Editing a nanobody against a Rhodospirillales sensory transduction histidine kinase

The binder covers a patch of helices, loops and strand on a sensory transduction histidine kinase from Rhodospirillales, where acidic side chains and lysines lie among aromatic rings and exposed backbone. The target sequence may be just one domain of the protein. All structures and binding effects described here come from calculation rather than experiment.

Target: MVAALMDVIPHPIFFKGRDGRYLGCNSHFCQMLGYGYEEVVGKTVFEIAPSNLAQVYHEADLKLMEAGGTQCYASSVKYGDGLTRRGVFFKSVFHDKDGAPAGLVGMFYPMEFMLHVIDM

Starting nanobody: QVQLVESGGGLVQAEGSLRLSCLVSGDISNVDSIGWYRQAPGKQREFVARITYRDTPIYADSVRGRFTISKDNSKKTLYLQMGSLQPEDTAVYYCRLRSDGNYWGQGTQVTVSS

The predicted pose of the binder on its target:
Amino acid sequence: MVAALMDVIPHPIFFKGRDGRYLGCNSHFCQMLGYGYEEVVGKTVFEIAPSNLAQVYHEADLKLMEAGGTQCYASSVKYGDGLTRRGVFFKSVFHDKDGAPAGLVGMFYPMEFMLHVIDM
Amino acid sequence: QVQLVESGGGLVQAEGSLRLSCLVSGDISNVDSIGWYRQAPGKQREFVARITYRDTPIYADSVRGRFTISKDNSKKTLYLQMGSLQPEDTAVYYCRLRSDGNYWGQGTQVTVSS
């Protein structure tokens, strides 16, 4: 149900637990990376992304979880076709029912799409 | 430029074993992972196993405990040791290299008879 609802949003969406392991993602995220859902859930960025990008994501996630709230930064993702593309990560901490930080939810917004939407 | 050649497929009885090989040749840089996928007739290609650049093996749940992925960097060869084979494992098995591109081999047929 949740994954299907996230697919209505036409952008890659993911969420991770406190341990940095993916708890889930939408189909757009899987298509971007060229991995199936089973290949993503339970993994860390170091098991999915190139080492240099994985380190960037890991450090950004640590800062977000420590600070709380939201995070927005430009970065890159290596797509399943082998090409690296720039875009913006939007990430937010989410909390459990007791109000404790439980992980983060994120979206990647490709720069190419931003250029087409914003300009001529 | 990059070529992947699978071998070692064939006909095997249920509960049997088979070892697949994938020879990698060509100009390769920035390897993310190398692994195995399979496709049975009329079904979508599905993940079997891969090795990341950190040498971490990752398996699909359906093969965990029965299959072992390994590689020999000196021979530029990826292996899949398949044990406890069942008819449901019948498929064409493809080698996949993720690097500065996304490369697939031609596949090798594995047929498991009951």
């Amino acid at each position: 149900m949740v994954a299907a609802l996230m697919d209505v949003i036409p952008h890659p969406i993911f969420f991770k637990g406190r341990d940095g392991r993916y708890l889930g993602c939408n189909s757009h995220f899987c298509q971007m990376l060229g991995y199936g859902y089973e290949e993503v859930v339970g993994k860390t960025v170091f098991e999915i992304a190139p080492s240099n990008l994985a380190q960037v994501y890991h450090e950004a996630d640590l800062k977000l979880m420590e600070a709380g709230g939201t995070q927005c930064y430009a970065s890159s993702v290596k797509y399943g076709d082998g090409l690296t593309r720039r875009g913006v990560f939007f990430k937010s901490v989410f909390h459990d029912k007791d109000g404790a930080p439980a992980g983060l939810v994120g979206m990647f917004y490709p720069m190419e799409f931003m250029l087409h939407v914003i300009d001529m | 430029q990059v070529q992947l050649v699978e071998s070692g497929g064939g006909l095997v009885q249920a509960e049997g074993s088979l070892r697949l090989s994938c020879l990698v040749s060509g100009d390769i840089s920035n390897v993310d992972s190398i692994g195995w996928y399979r496709q049975a007739p009329g079904k979508q290609r599905e993940f079997v196993a891969r090795i990341t650049y950190r040498d971490t093996p990752i398996y699909a749940d359906s093969v965990r405990g029965r299959f072992t992925i390994s590689k020999d960097n000196s021979k530029k060869t990826l292996y899949l040791q398949m044990g406890s084979l069942q008819p449901e494992d019948t498929a064409v098995y493809y080698c996949r290299l993720r690097s500065d591109g996304n490369y697939w081999g031609q596949g090798t047929q594995v047929t498991v008879s009951s």

Residues are numbered sequentially along each chain, not by an antibody scheme. Each round edits the reference, the best nanobody so far, beginning with the starting design.

1. R50V in CDR2, with R98Y and S99P in CDR3, comes out far behind in the prediction. In the reference, binder Arg50 forms a salt bridge with target Glu39, Arg98 hydrogen-bonds to the backbone of target Leu33 and Gly34, and the Ser99 backbone bonds to target Lys78. The edits remove positive charges and constrain the backbone, but without a reliable pose their effects cannot be separated.

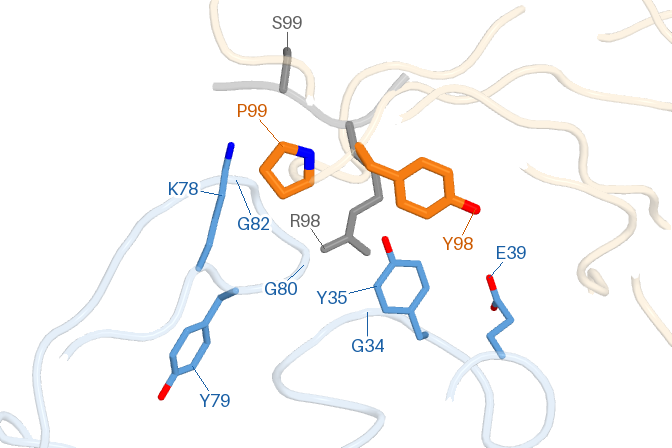
R98Y and S99P overlaid on the reference pose near target Gly34, Tyr35 and Lys78, with old side chains gray, new ones orange and target residues blue. Dashes in these pictures mark polar contacts in a single prediction; the discussion ignores those that don't recur across predictions.

2. With T52V, I58S and S99R, predicted binding is weaker. Binder Thr52 rests against target Glu47 and Ile58 against target Lys43. The edits remove a hydroxyl, shrink a hydrophobic side chain and add positive charge near target Lys78. Any of these could matter, and the variant's placement is uncertain.

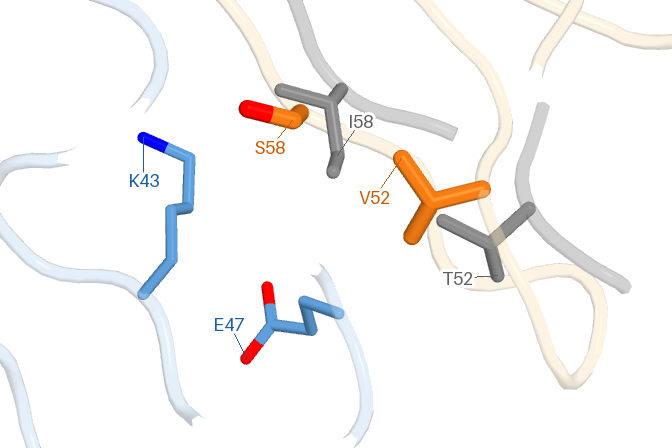
I58S and T52V beside target Lys43 and Glu47.

3. R98F alone is strongly disfavored by the calculation, which finds no dependable pose. Binder Arg98 lies against target Tyr35 while bonding to the nearby backbone. Phenylalanine could offer packing but cannot donate hydrogen bonds, so a rigid, nonpolar ring probably suits this partly polar site poorly.

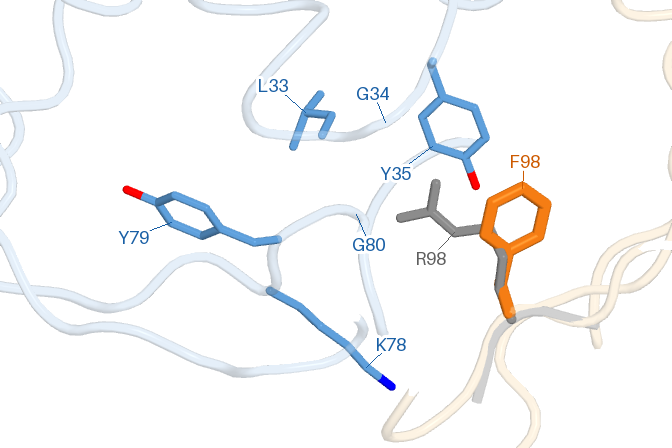
R98F overlaid on the reference pose near target Leu33, Gly34 and Tyr35.

4. S33G in CDR1 is predicted to be tolerated, with about the same outcome as the reference, which is kept. Serine and glycine both only graze target Tyr35. Binder Arg50 gains a hydrogen bond to that tyrosine and the Asp61 backbone gains one to target Glu38, while binder Tyr53 loses its bond to the target Ser51 backbone. The serine hydroxyl appears dispensable.

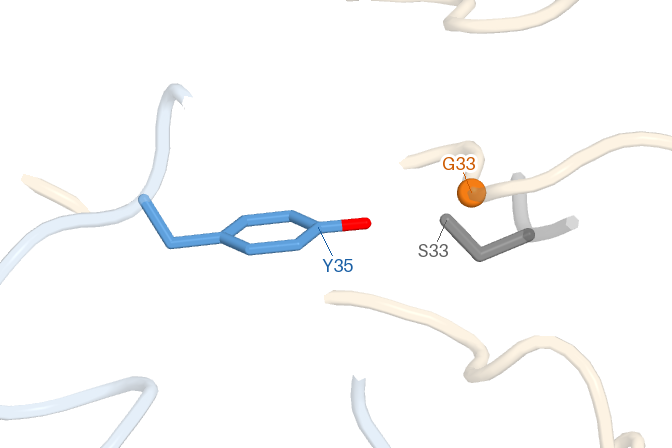
S33G next to target Tyr35.

5. The I58L variant is predicted to bind much more weakly and cannot be placed with confidence. Leucine matches isoleucine in size and hydrophobicity but branches farther from the backbone. The fit of binder Ile58 against target Lys43 may depend on that shape, although this contact hardly explains so large an effect.

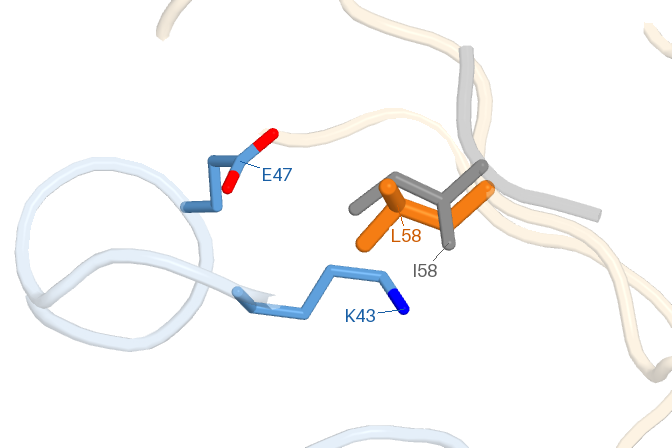
I58L with target Lys43 and Glu47.

6. R50K is predicted to be severely damaging, leaving no trustworthy pose. Besides pairing with target Glu39, binder Arg50 lies against target Tyr35 and hydrogen-bonds to the target Glu47 backbone. Lysine keeps the charge, so the reach and flat, multidirectional bonding group of arginine probably matter too.

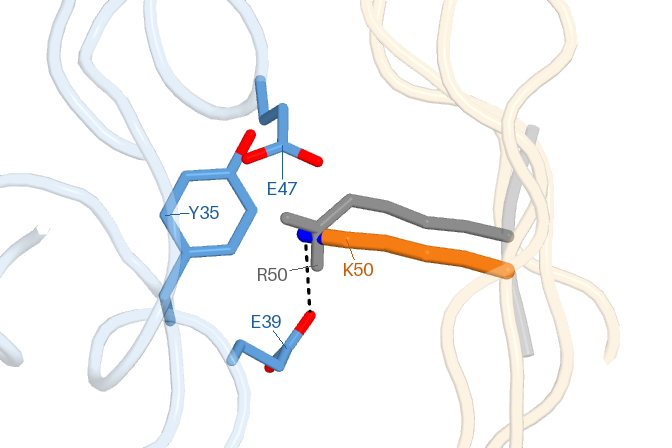
R50K among target Tyr35, Glu39 and Glu47.

7. D100I in CDR3 falls far behind in the prediction, and its pose is unresolved. Binder Asp100 only brushes target Lys78 and Gly82, so direct contacts explain little. The aspartate may help shape its loop or complement the lysine's charge from a distance.

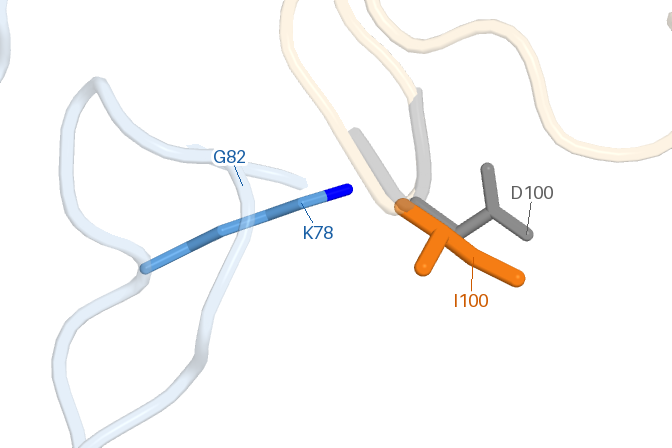
D100I overlaid on the reference pose near target Lys78 and Gly82.

8. Predicted binding is much weaker for Y53W, R54S and R98M. In the reference, binder Tyr53 hydrogen-bonds to the backbone of target Phe46 and Ser51 and leans on target Pro50, while binder Arg54 covers Phe46. Methionine cannot reproduce the bonds of binder Arg98. With both loops altered and no firm pose, the cause stays open.

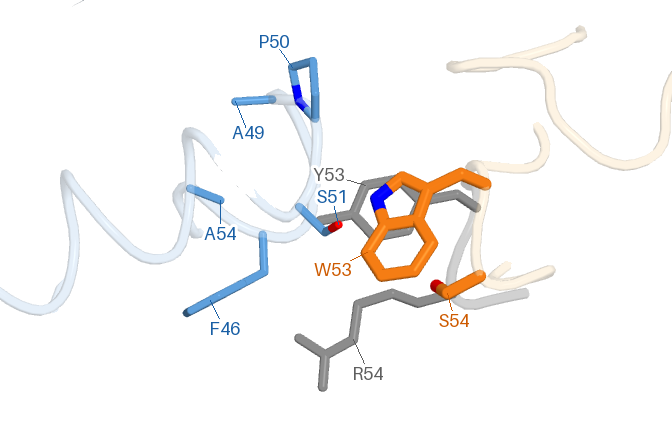
Y53W and R54S near target Phe46, Pro50 and Ser51.

9. The calculation heavily disfavors Y53W, R54N and T56S, all in CDR2. They enlarge the ring beside target Pro50, shorten the side chain on target Phe46, and trim a threonine that scarcely reaches target Glu47. No convincing pose emerges to show which matters.

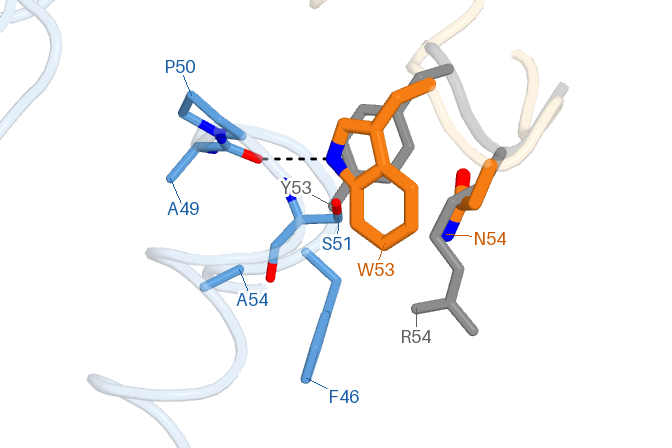
Y53W and R54N near target Phe46, Ala49 and Pro50.

10. S33G, Y53I and I58W together are predicted to bind far more weakly, with no settled pose. Since S33G was tolerated alone, suspicion falls on losing the aromatic ring beside target Pro50 or crowding target Lys43 with tryptophan.

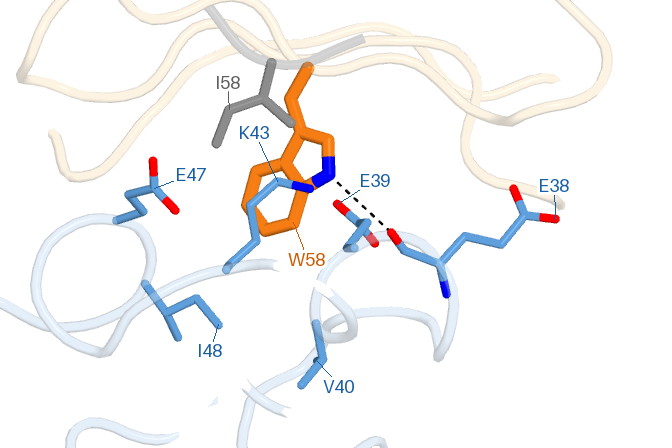
I58W near target Glu39, Lys43 and Glu47.

11. For S33F, R96S and R98M, the prediction is a large setback. Binder Arg96 and Arg98 both hydrogen-bond to the target Gly34 backbone. Serine is probably too short to do so, methionine has no donor, and phenylalanine adds bulk near target Tyr35. These remain possibilities, as the pose is unreliable.

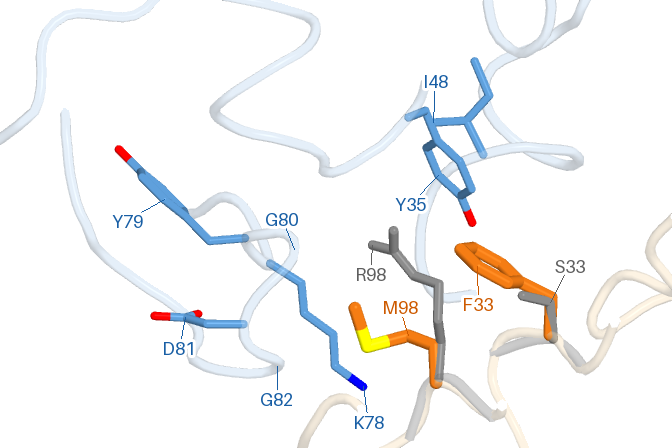
R98M and S33F overlaid on the reference pose near target Tyr35 and Lys78.

12. R50P is strongly disfavored by the calculation and yields no credible pose. Proline cannot pair with target Glu39, offers little to target Tyr35, and may distort the binder's strand. Together with R50K, this suggests a specific need for arginine.

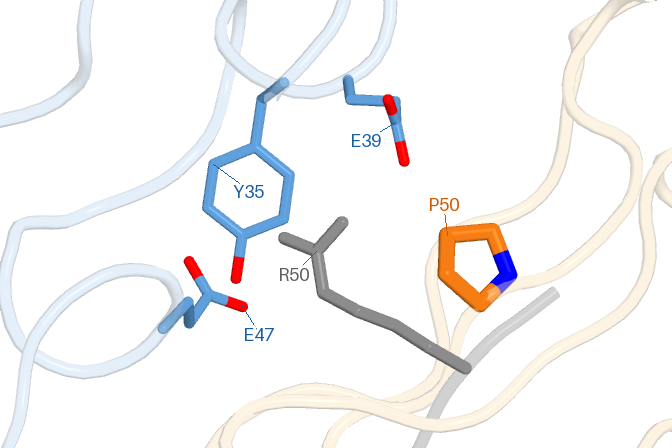
R50P among target Tyr35, Glu39 and Glu47.

13. Y53L, T56Y and N102Y come out far behind in the prediction. The variant loses the ring beside target Pro50 and adds rings where binder Thr56 skims target Glu47 and binder Asn102 meets target Asp81. Lost packing and new crowding are both plausible, but the geometry is too uncertain to tell.

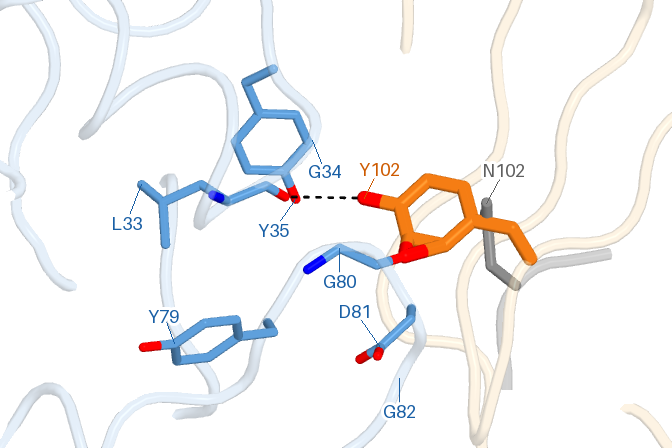
N102Y near target Gly80, Asp81 and Gly82.

14. With Y53W, R54S and P57I, predicted binding is again much weaker, and no pose is secure. The first two edits alter the binder's contacts around target Phe46. Binder Pro57 has no lasting target contact, so any effect of replacing it may come through the shape of CDR2.

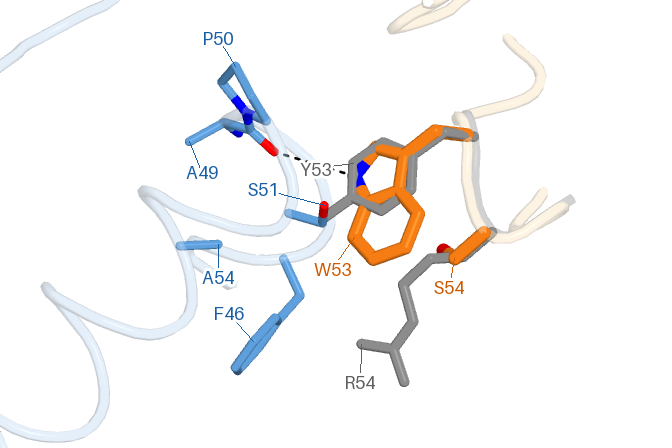
Y53W and R54S beside target Phe46, Pro50 and Ser51.

15. T52I, Y53W and R54N come out about level in the prediction, and the reference stays. Binder Trp53 still bonds to the target Phe46 backbone and rests on target Ser51. Binder Ile52 only grazes target Phe46 and Glu47, and Asn54 makes no steady contact. Binder Arg50 loses its bond to the Glu47 backbone and Ile58 leaves target Lys43, but binder Asp61 also escapes the like charge of target Glu38, perhaps compensating. Round 9 shared Y53W and R54N, so their effect seems to depend on neighboring residues.

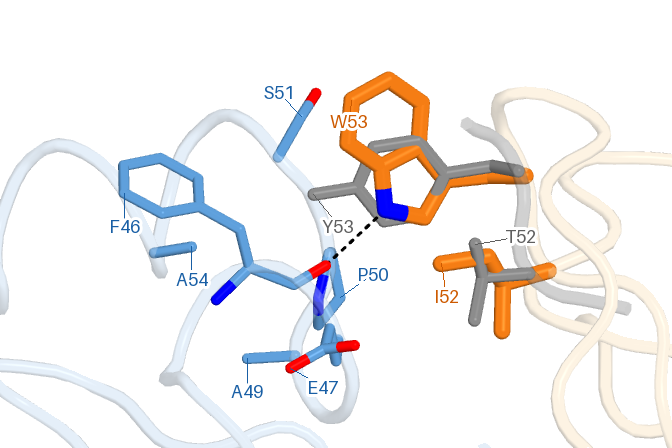
Y53W and T52I near target Phe46, Glu47 and Ser51.

16. N30D, R54N and R98Q are predicted to be advantageous, and all are carried into a new reference. Binder Asn30 lightly touched target Lys78, whereas Asp30 has no steady contact. Binder Asn54 only skims target Phe46 and Glu47, and Gln98 stays against target Tyr35 without arginine's backbone bonds. Binder Arg50 trades its bond to the target Glu47 backbone for one to Tyr35, and binder Tyr53 shifts from target Ser51 onto Ile48 and Ala49. Glutamine, flexible and polar, may suit its site better than phenylalanine did, but no single edit can be credited.

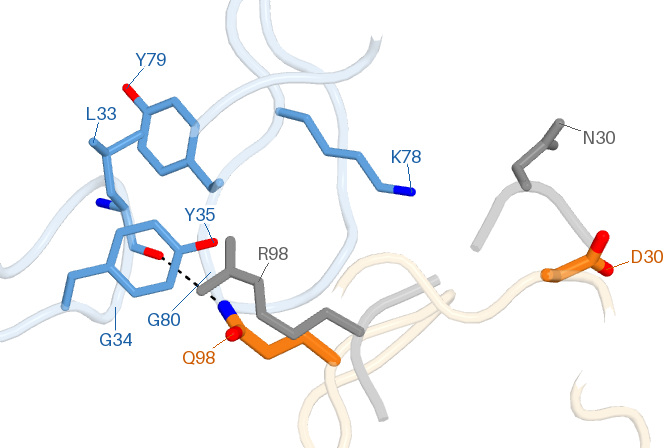
R98Q and N30D near target Gly34, Tyr35 and Lys78.

17. With S33P, the nanobody is predicted to bind much more tightly and becomes the reference. Proline, like serine, makes only glancing contact with target Tyr35. Binder Asp32 loses its salt bridge to target Lys78, and binder Arg50 its hydrogen bond to Tyr35, so contacts do not explain the gain. Because glycine changed little here, proline may help by holding CDR1 in a suitable conformation.

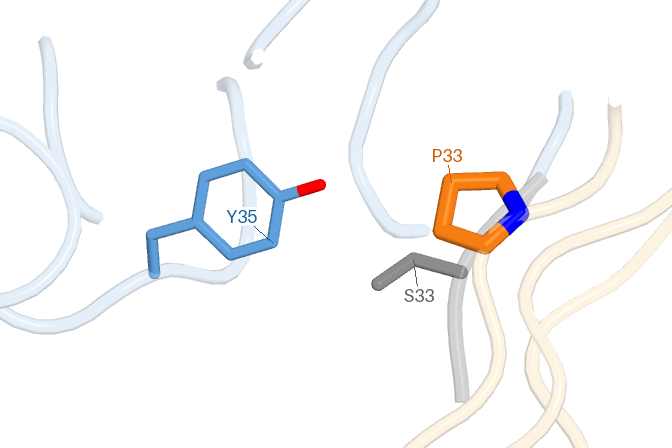
S33P next to target Tyr35.

18. Y53L alone is predicted to be highly damaging, with no dependable pose, and is not kept. In the reference, binder Tyr53 spreads over target Ile48, Ala49 and Pro50. Leucine is hydrophobic but lacks a broad face and a polar group. Since tryptophan was tolerated in one combination, the site probably prefers an aromatic ring able to hydrogen-bond.

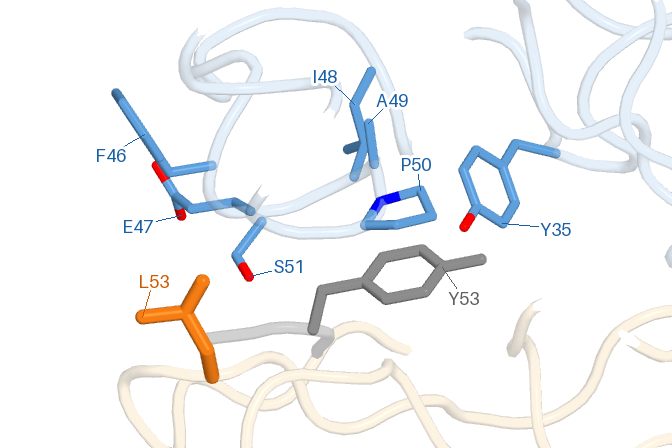
Y53L near target Ile48, Ala49 and Pro50.

The best design overall comes from round 17. It carries N30D, S33P, R54N and R98Q, has a confidently modelled interface, and is far ahead of the start in the prediction.

Final nanobody: QVQLVESGGGLVQAEGSLRLSCLVSGDISDVDPIGWYRQAPGKQREFVARITYNDTPIYADSVRGRFTISKDNSKKTLYLQMGSLQPEDTAVYYCRLQSDGNYWGQGTQVTVSS

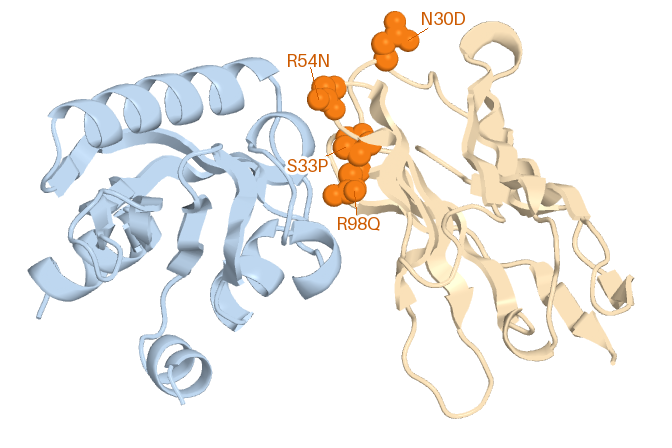
The final complex, with the target pale blue, the binder pale orange and the side chains that differ from the start as orange spheres.

The predictions favor a binder that surrounds target Glu39 and Tyr35. Binder Arg50 contacts both, while framework Tyr37 and Phe47, neither of them varied, pack against the glutamate, with Tyr37 also hydrogen-bonding to it. In CDR3, polar groups serve well: Arg96 bonds to the target Gly34 backbone, Gln98 packs against and bonds to Tyr35 in the final model, and the Ser99 backbone bonds to target Lys78. In CDR2, the calculation favors Tyr53 over target Ile48 to Pro50 and Ile58 against target Lys43, with the small polar Thr52 and Asn54 meeting target Glu47. Proline is favored at binder position 33, probably for loop shape.

The clearest edits to avoid are lysine or proline at binder position 50, leucine at 53 or 58, phenylalanine at 98 and isoleucine at 100. On this surface, even a conservative edit or one at a lightly contacting position can carry a large predicted cost.